Target, an EthD domain-containing protein from Paenibacillus: MLVLTFHYKQGIPFDEAYYLNTHVALLSQKTVLEMGAAKYEVKKVLSSADGTTPRYSFIFSLYFETKEALEAFISDPRVQELKDDVANYYSGEQDIYIEEVVACSRDLLAKS

Starting design, an 87-residue minibinder: HESKYEKAERELQEFQREGQREAAELKARVQREVDKMGIKDPEERKRVTIEILQRANKKINEKYAKEYERLMRKAEREKRKEEEENQ

In silico complex, binder last:
């Protein structure tokens, strides 16, 4: 399982209502329905564990079953629509990571 | 009664709320500007809107990143001071 993860920096102007109700609801849904992603997650960062203000406010993760699916997504010309729409809700630049799920509880609990 | 650390954290939270309002107000301001241009083609209007938003966002990002960093450092200092006073 490969993950493309986008971080939005805390303290930079961010329109949460537009992000959730328009960008996520209309454009991020296409990634799963039409562009080969297995699922997405939007996480709102509530706090750092030490009680200080966290570095990021929102984290978006996009999951792919195979490397080929991830590469096809990155190469899809429709990705530009997603990138362009960021200007409607976020004044900063996203911090973007390519990750691999190397362990999770489902792998341990799902063994039969 | 609010401690110096609690005040610094409240200032950070107020700054974050200001950022959310700025983001929403920016879209309204840009929409009014684009409306004055009289662009009839929906795709051209969208492209021009995005370009104006991106330019404005660059300036806003620079302003907010600098002030946020200042407020974060202040909150961290006040937290450390409060922890030392409670030892």
């Amino acid at each position: 399982m490969l993950v493309l993860t986008f971080h939005y920096k805390q303290g930079i102007p961010f329109d949460e209502a537009y992000y959730l109700n328009t960008h996520v609801a209309l454009l991020s849904q296409k990634t799963v329905l039409e562009m080969g992603a297995a699922k997405y997650e939007v996480k709102k960062v509530l706090s750092s564990a030490d009680g200080t203000t966290p570095r990021y406010s929102f984290i978006f993760s996009l999951y792919f079953e195979t490397k080929e699916a991830l590469e096809a997504f990155i190469s899809d010309p429709r990705v530009q629509e997603l990138k362009d729409d960021v200007a409607n809700y976020y004044s900063g630049e996203q911090d973007i990571y390519i990750e691999e799920v190397v362990a999770c509880s489902r792998d341990l609990l799902a063994k039969s | 009664h609010e401690s110096k650390y609690e005040k610094a954290e409240r200032e950070l939270q107020e700054f974050q709320r200001e950022g959310q309002r700025e983001a929403a107000e920016l879209k309204a301001r840009v929409q009014r500007e684009v409306d004055k241009m009289g662009i009839k083609d929906p795709e051209e209007r969208k492209r021009v809107t995005i370009e104006i938003l991106q330019r404005a966002n660059k300036k806003i990002n620079e302003k907010y990143a600098k002030e946020y960093e200042r407020l974060m450092r202040k909150a961290e200092r006040e937290k450390r001071k409060e922890e030392e006073e409670n030892q």

The site consisted mostly of target loops, around Gln10 to Asp15, Thr52 and Ser91, together with a helical stretch from Glu81 to Asn88. Two binder helices lay against it. Nothing was measured experimentally; all structures and binding effects were computational predictions. Each mutant was made from the baseline, the best design up to that point.

The first mutant combined K27Q, N57E, Y68A and M72F. Binder Lys27 had formed a salt bridge with target Asp15, and Asn57 had hydrogen-bonded to target Ser91 and the Ala87 backbone. Binder Tyr68 had rested on target Gln10 and Gly11, and Met72 on target Thr53. The mutant was far inferior by the score. It could not be placed reliably on the target, perhaps because several polar anchors changed at once.

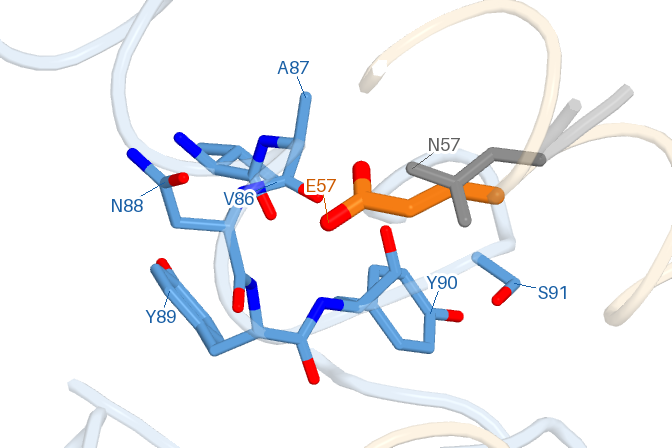
N57E laid onto the baseline pose near target Ala87 and Ser91, with the old side chain gray, the new one orange and target residues blue. In every panel, a dashed line is a polar contact in that particular model; the description keeps to bonds found in a majority of the models.

E76D shortened a glutamate in binder helix 2 that had no lasting target contact. By the model, this mutant was less likely to bind. Asp76 touched target Thr52, and binder Gln16 gained a hydrogen bond to target Gln10, so the contacts did not explain the decline.

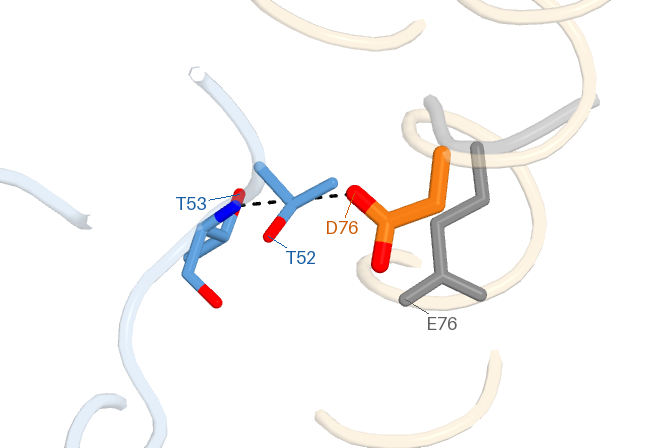
E76D with target Thr52 and Thr53.

Q16N removed a methylene from a helix 1 glutamine that lay against target Gln10. The result was superior by the score and became the baseline. Asn16 kept that contact and added hydrogen bonds to target Gln10 and the Gly11 backbone, while binder Phe15 settled against the same glycine. The shorter amide probably sat at a better distance from this loop's polar groups.

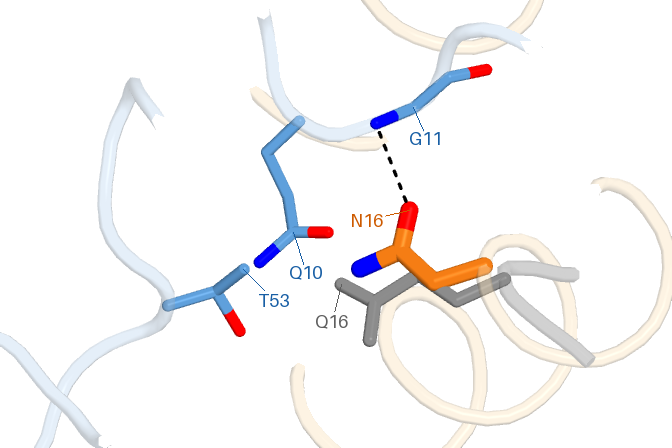
Q16N with target Gln10, Gly11 and Thr53.

N61H replaced a helix 2 asparagine that touched target Ser91 and Gly92. The score was essentially unchanged, and the mutation was not kept. His61 also reached target Ile12, but binder Ile60 lost contact with target Ser91, and the two effects may have cancelled.

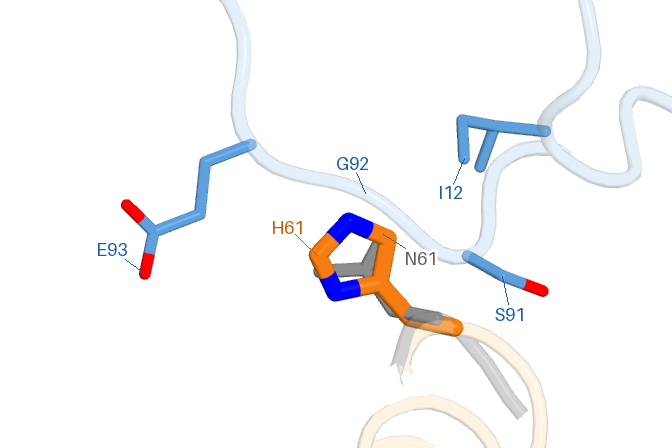
N61H with target Ile12, Ser91 and Gly92.

E9D, L12K, N57L and K79F came next. Binder Glu9 had hydrogen-bonded to target Thr53, and Asn57 to target Ala87 and Ser91; binder Leu12 and Lys79 had only grazed the target's Asp50 to Thr53 stretch. The model rated this mutant much less likely to bind and gave it no dependable pose. Leucine's side chain cannot make the hydrogen bonds of Asn57, which was one possible cause.

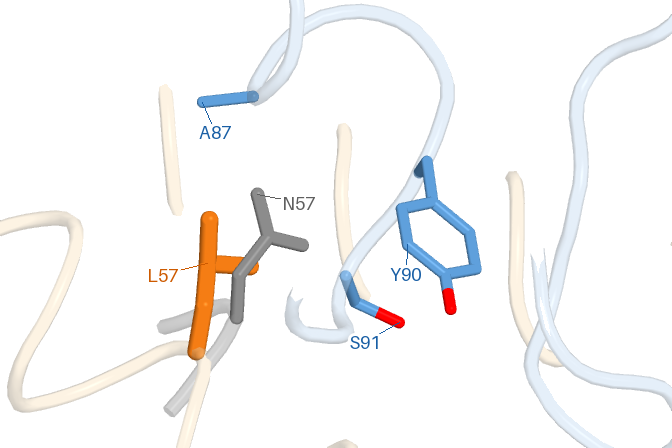
N57L with target Ala87, Tyr90 and Ser91.

Q20N shortened a helix 1 glutamine that brushed target Phe14 and Glu16. By the score it was far inferior. Asn20 gained a hydrogen bond to the target Phe14 backbone, but binder Phe15, Asn61 and Tyr68 lost contacts with target Gly11, Gly92 and Pro54, respectively. In this background, the new bond may have come at the expense of fit elsewhere.

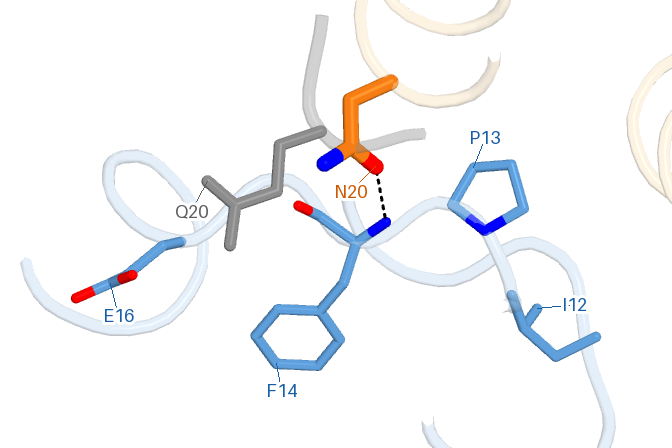
Q20N with target Pro13, Phe14 and Glu16.

Q20N was then combined with K27Q, Q54L and A75V. Of the four binder residues, only Lys27 had substantial contacts, lying against target Tyr18 and Asn88. Gln20 and Gln54 had skimmed the surface, and Ala75 had no steady partner. Binding was much less likely, by the model, and no reliable complex emerged. Q20N had already been harmful alone, so the loss could not be assigned to the lysine.

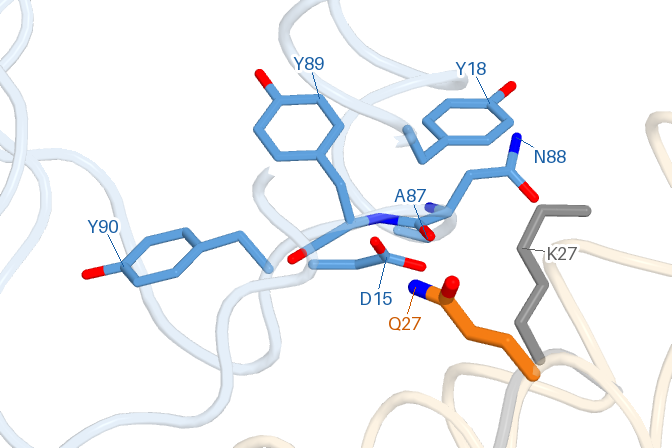
K27Q laid onto the baseline pose near target Asp15, Tyr18 and Asn88.

I52R put a charge in place of a helix 2 isoleucine with no stable target contact. This proved far inferior by the score. Arg52 did not engage the target either, yet binder Phe15 and Asn16 lost their hold on target Gly11 while other helix 1 contacts formed. The isoleucine may have supported the binder's own packing, and so the placement of its helices.

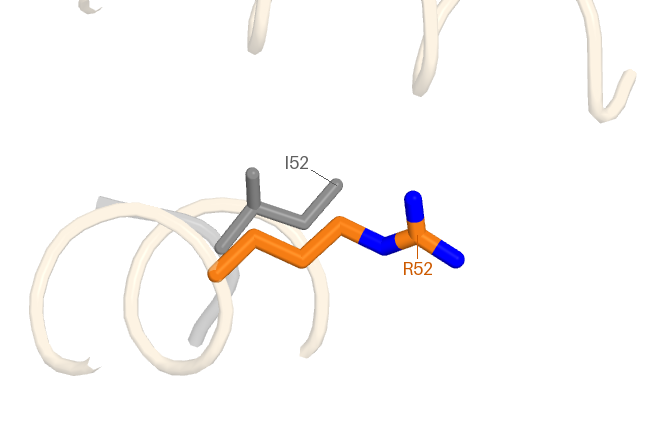
I52R, with no target residue close enough to be drawn.

Another mutant carried N16Q, Q31K, N57R and Y68N. Binder Asn16 and Tyr68 had both engaged target Gln10 and Gly11, Asn57 had bonded to target Ala87 and Ser91, and binder Gln31 had no regular partner. It was less likely to bind than the baseline, by the model. Arg57 preserved the asparagine's bonds and added one to the target Asn88 backbone, and binder Asn68 bonded to the target Gln10 backbone. However, Gln16 lacked the hydrogen bonds of Asn16, so undoing that earlier gain plausibly contributed.

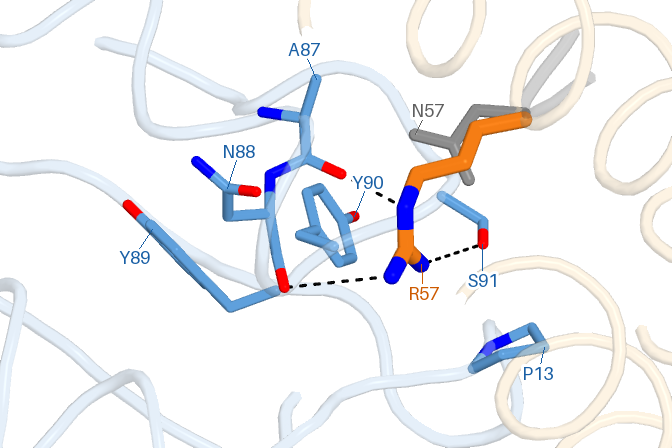
N57R with target Ala87, Asn88, Tyr89 and Ser91.

A23K, A24Y, N57T and M72E were made together. Binder Ala23 had nestled against target Pro13, Phe14 and Asp15, and Asn57 had bridged target Ala87 and Ser91; the other two had touched only lightly. The score placed the mutant far below the baseline, and its pose was uncertain. A lysine may have been too large for the space at position 23, though this was not tested alone.

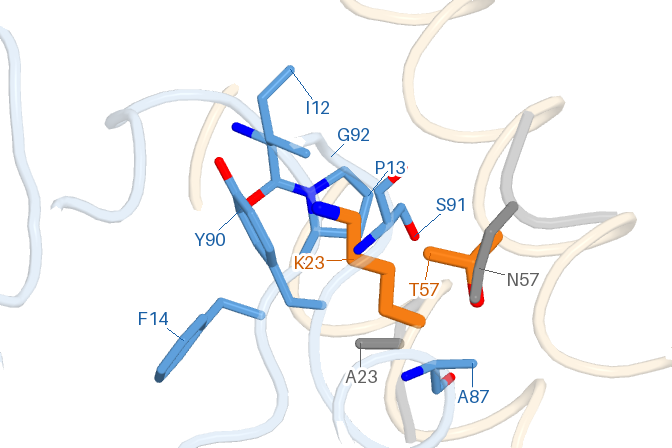
A23K and N57T laid onto the baseline pose near target Pro13, Phe14, Ala87 and Ser91.

L53S changed a helix 2 leucine that covered target Ala87 and Asn88. The model judged it less likely to bind. Ser53 reached only the alanine, suggesting that a small polar side chain buried too little of the target helix.

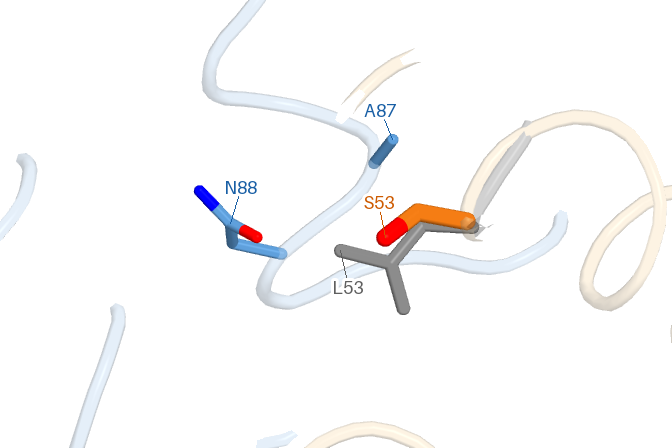
L53S with target Ala87 and Asn88.

F15W, K27A, I50V and L53Y altered four packing residues. Phe15 had met target Gly11, Lys27 target Tyr18 and Asn88, Ile50 target Asp84, and Leu53 target Ala87 and Asn88. The combination was far inferior by the score, with no trustworthy pose. Resizing three side chains along the same target helix may have spoiled the fit.

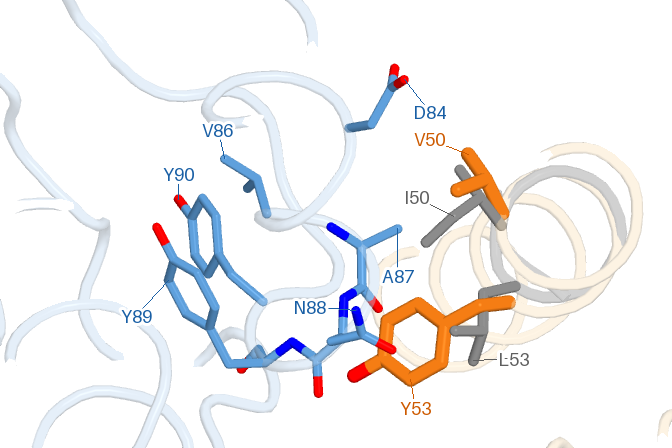
L53Y and I50V laid onto the baseline pose near target Asp84, Ala87 and Asn88.

Q20N was next joined by N61E, Y68S and E83R. Binder Gln20 had grazed target Phe14, Asn61 had touched target Ser91 and Gly92, and Tyr68 had reached target Gln10, Gly11 and Pro54. Binder Glu83 had no persistent contact. This mutant was more likely to bind, by the model, and all four mutations joined Q16N in the baseline.

The new Arg83 formed a salt bridge with target Asp50, and Asn20 bonded to the target Phe14 backbone. Glu61 lay against target Ile12 and Gly92, and Ser68 against target Gly11. Binder Tyr5 and Leu12 picked up target Thr52 and Thr53, while binder Phe15 and Asn16 released target Gly11. Replacing an acid with a base near an aspartate was a plausible source of the gain, but no mutant isolated it. Q20N, harmful alone, was apparently tolerated or outweighed here.

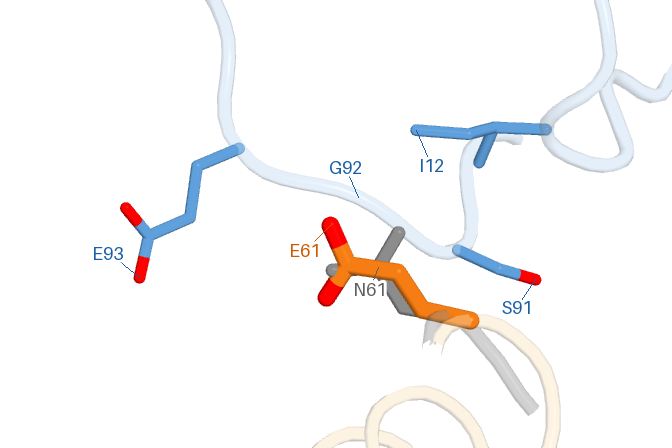
N61E with target Ile12, Ser91 and Gly92.

K27S, N57H, M72Q and K79N were applied to the new baseline. Binder Lys27 had paired with target Asp15 and bonded to the target Asn88 backbone, and Asn57 still held target Ala87 and Ser91. Met72 had lain among target Gln10, Thr53 and Arg55, and Lys79 on target Thr52. By the score, the mutant was far inferior. His57 retained the hydrogen bonds, but Ser27, Gln72 and Asn79 scarcely reached the target, so the lost salt bridge and packing seemed the likelier causes.

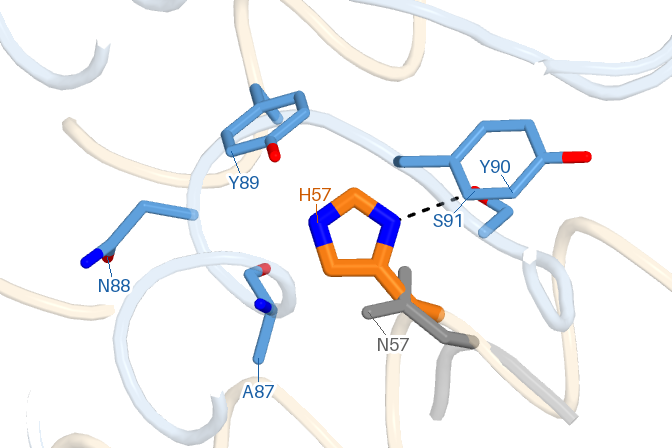
N57H with target Ala87, Tyr90 and Ser91.

K79L replaced only the helix 2 lysine resting on target Thr52. Binding became less likely, by the model. Leu79 made only glancing contact, and binder Gln13 and Met72 lost contacts with target Thr53 and Gln10, respectively. Like asparagine, leucine may have been too short to span the gap.

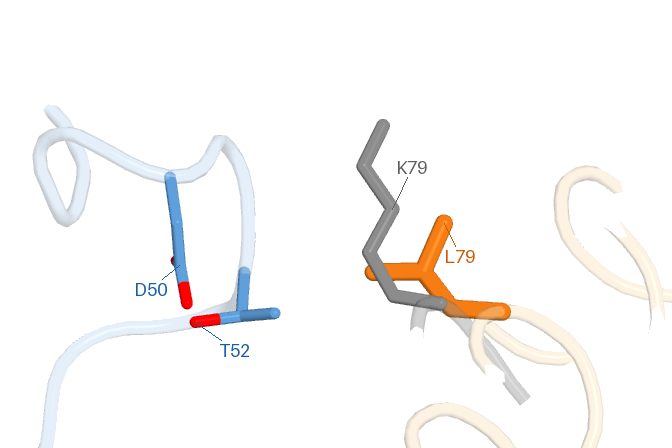
K79L with target Asp50 and Thr52.

Q13R, K46L, N57F and E76D changed four polar contacts. Binder Gln13 had hydrogen-bonded to target Thr53, and Asn57 to target Ala87 and Ser91. Binder Lys46 and Glu76 had formed salt bridges with target Glu81 and Arg55, respectively. The model found this mutant much less likely to bind and could not settle on a pose. Leucine and phenylalanine probably left polar target groups without partners.

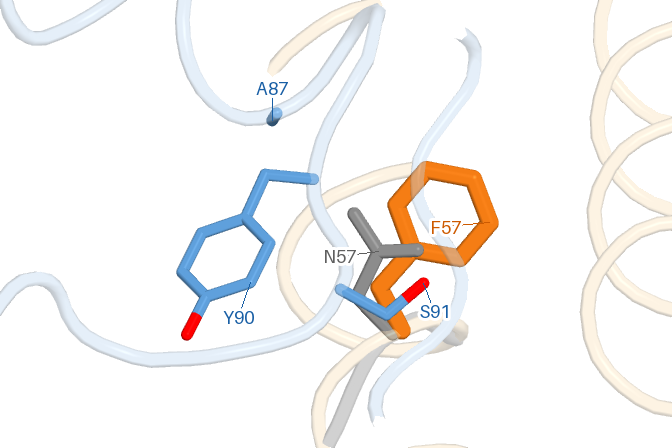
N57F with target Ala87, Tyr90 and Ser91.

The best design carried Q16N, Q20N, N61E, Y68S and E83R. It was far superior to the start by the score, and its interface was predicted with confidence.

Final design: HESKYEKAERELQEFNREGNREAAELKARVQREVDKMGIKDPEERKRVTIEILQRANKKIEEKYAKESERLMRKAEREKRKEREENQ

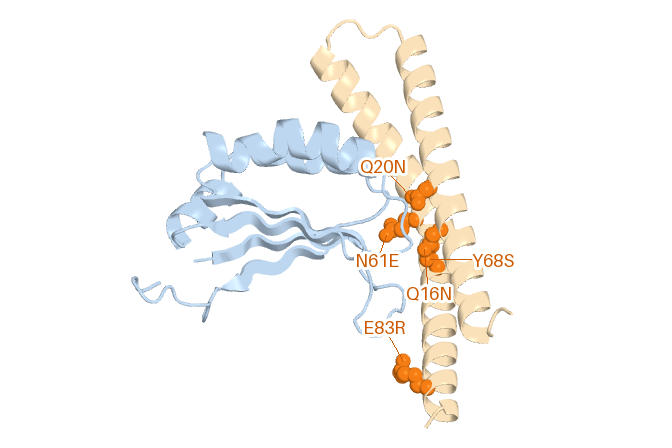
The final complex, with the target pale blue, the binder pale orange and the side chains changed from the start as orange spheres.

Overall, the predictions favored a binder that offered hydrogen bonds to exposed target backbone and matched the surrounding charges. Binder Lys27, Lys46 and Arg83 met target Asp15, Glu81 and Asp50, while binder Glu76 met target Arg55. Binder Asn57 bonded to target Ala87 and Ser91, and binder Glu9 and Gln13 to target Thr53. For packing, the favored binder had a small residue at 23, hydrophobic side chains at 50, 53, 60 and 72, and a long lysine at 79. Asparagine at 16 was the only gain shown in isolation, although its contacts did not persist in the final complex.

The predictions disfavored serine at binder position 53, leucine at 79, aspartate at 76 and arginine at 52, and accepted Asn20 only alongside N61E, Y68S and E83R. Every mutant that replaced Lys27 or Asn57 was inferior by the score, but each carried other mutations, so the case for keeping those two remained an inference.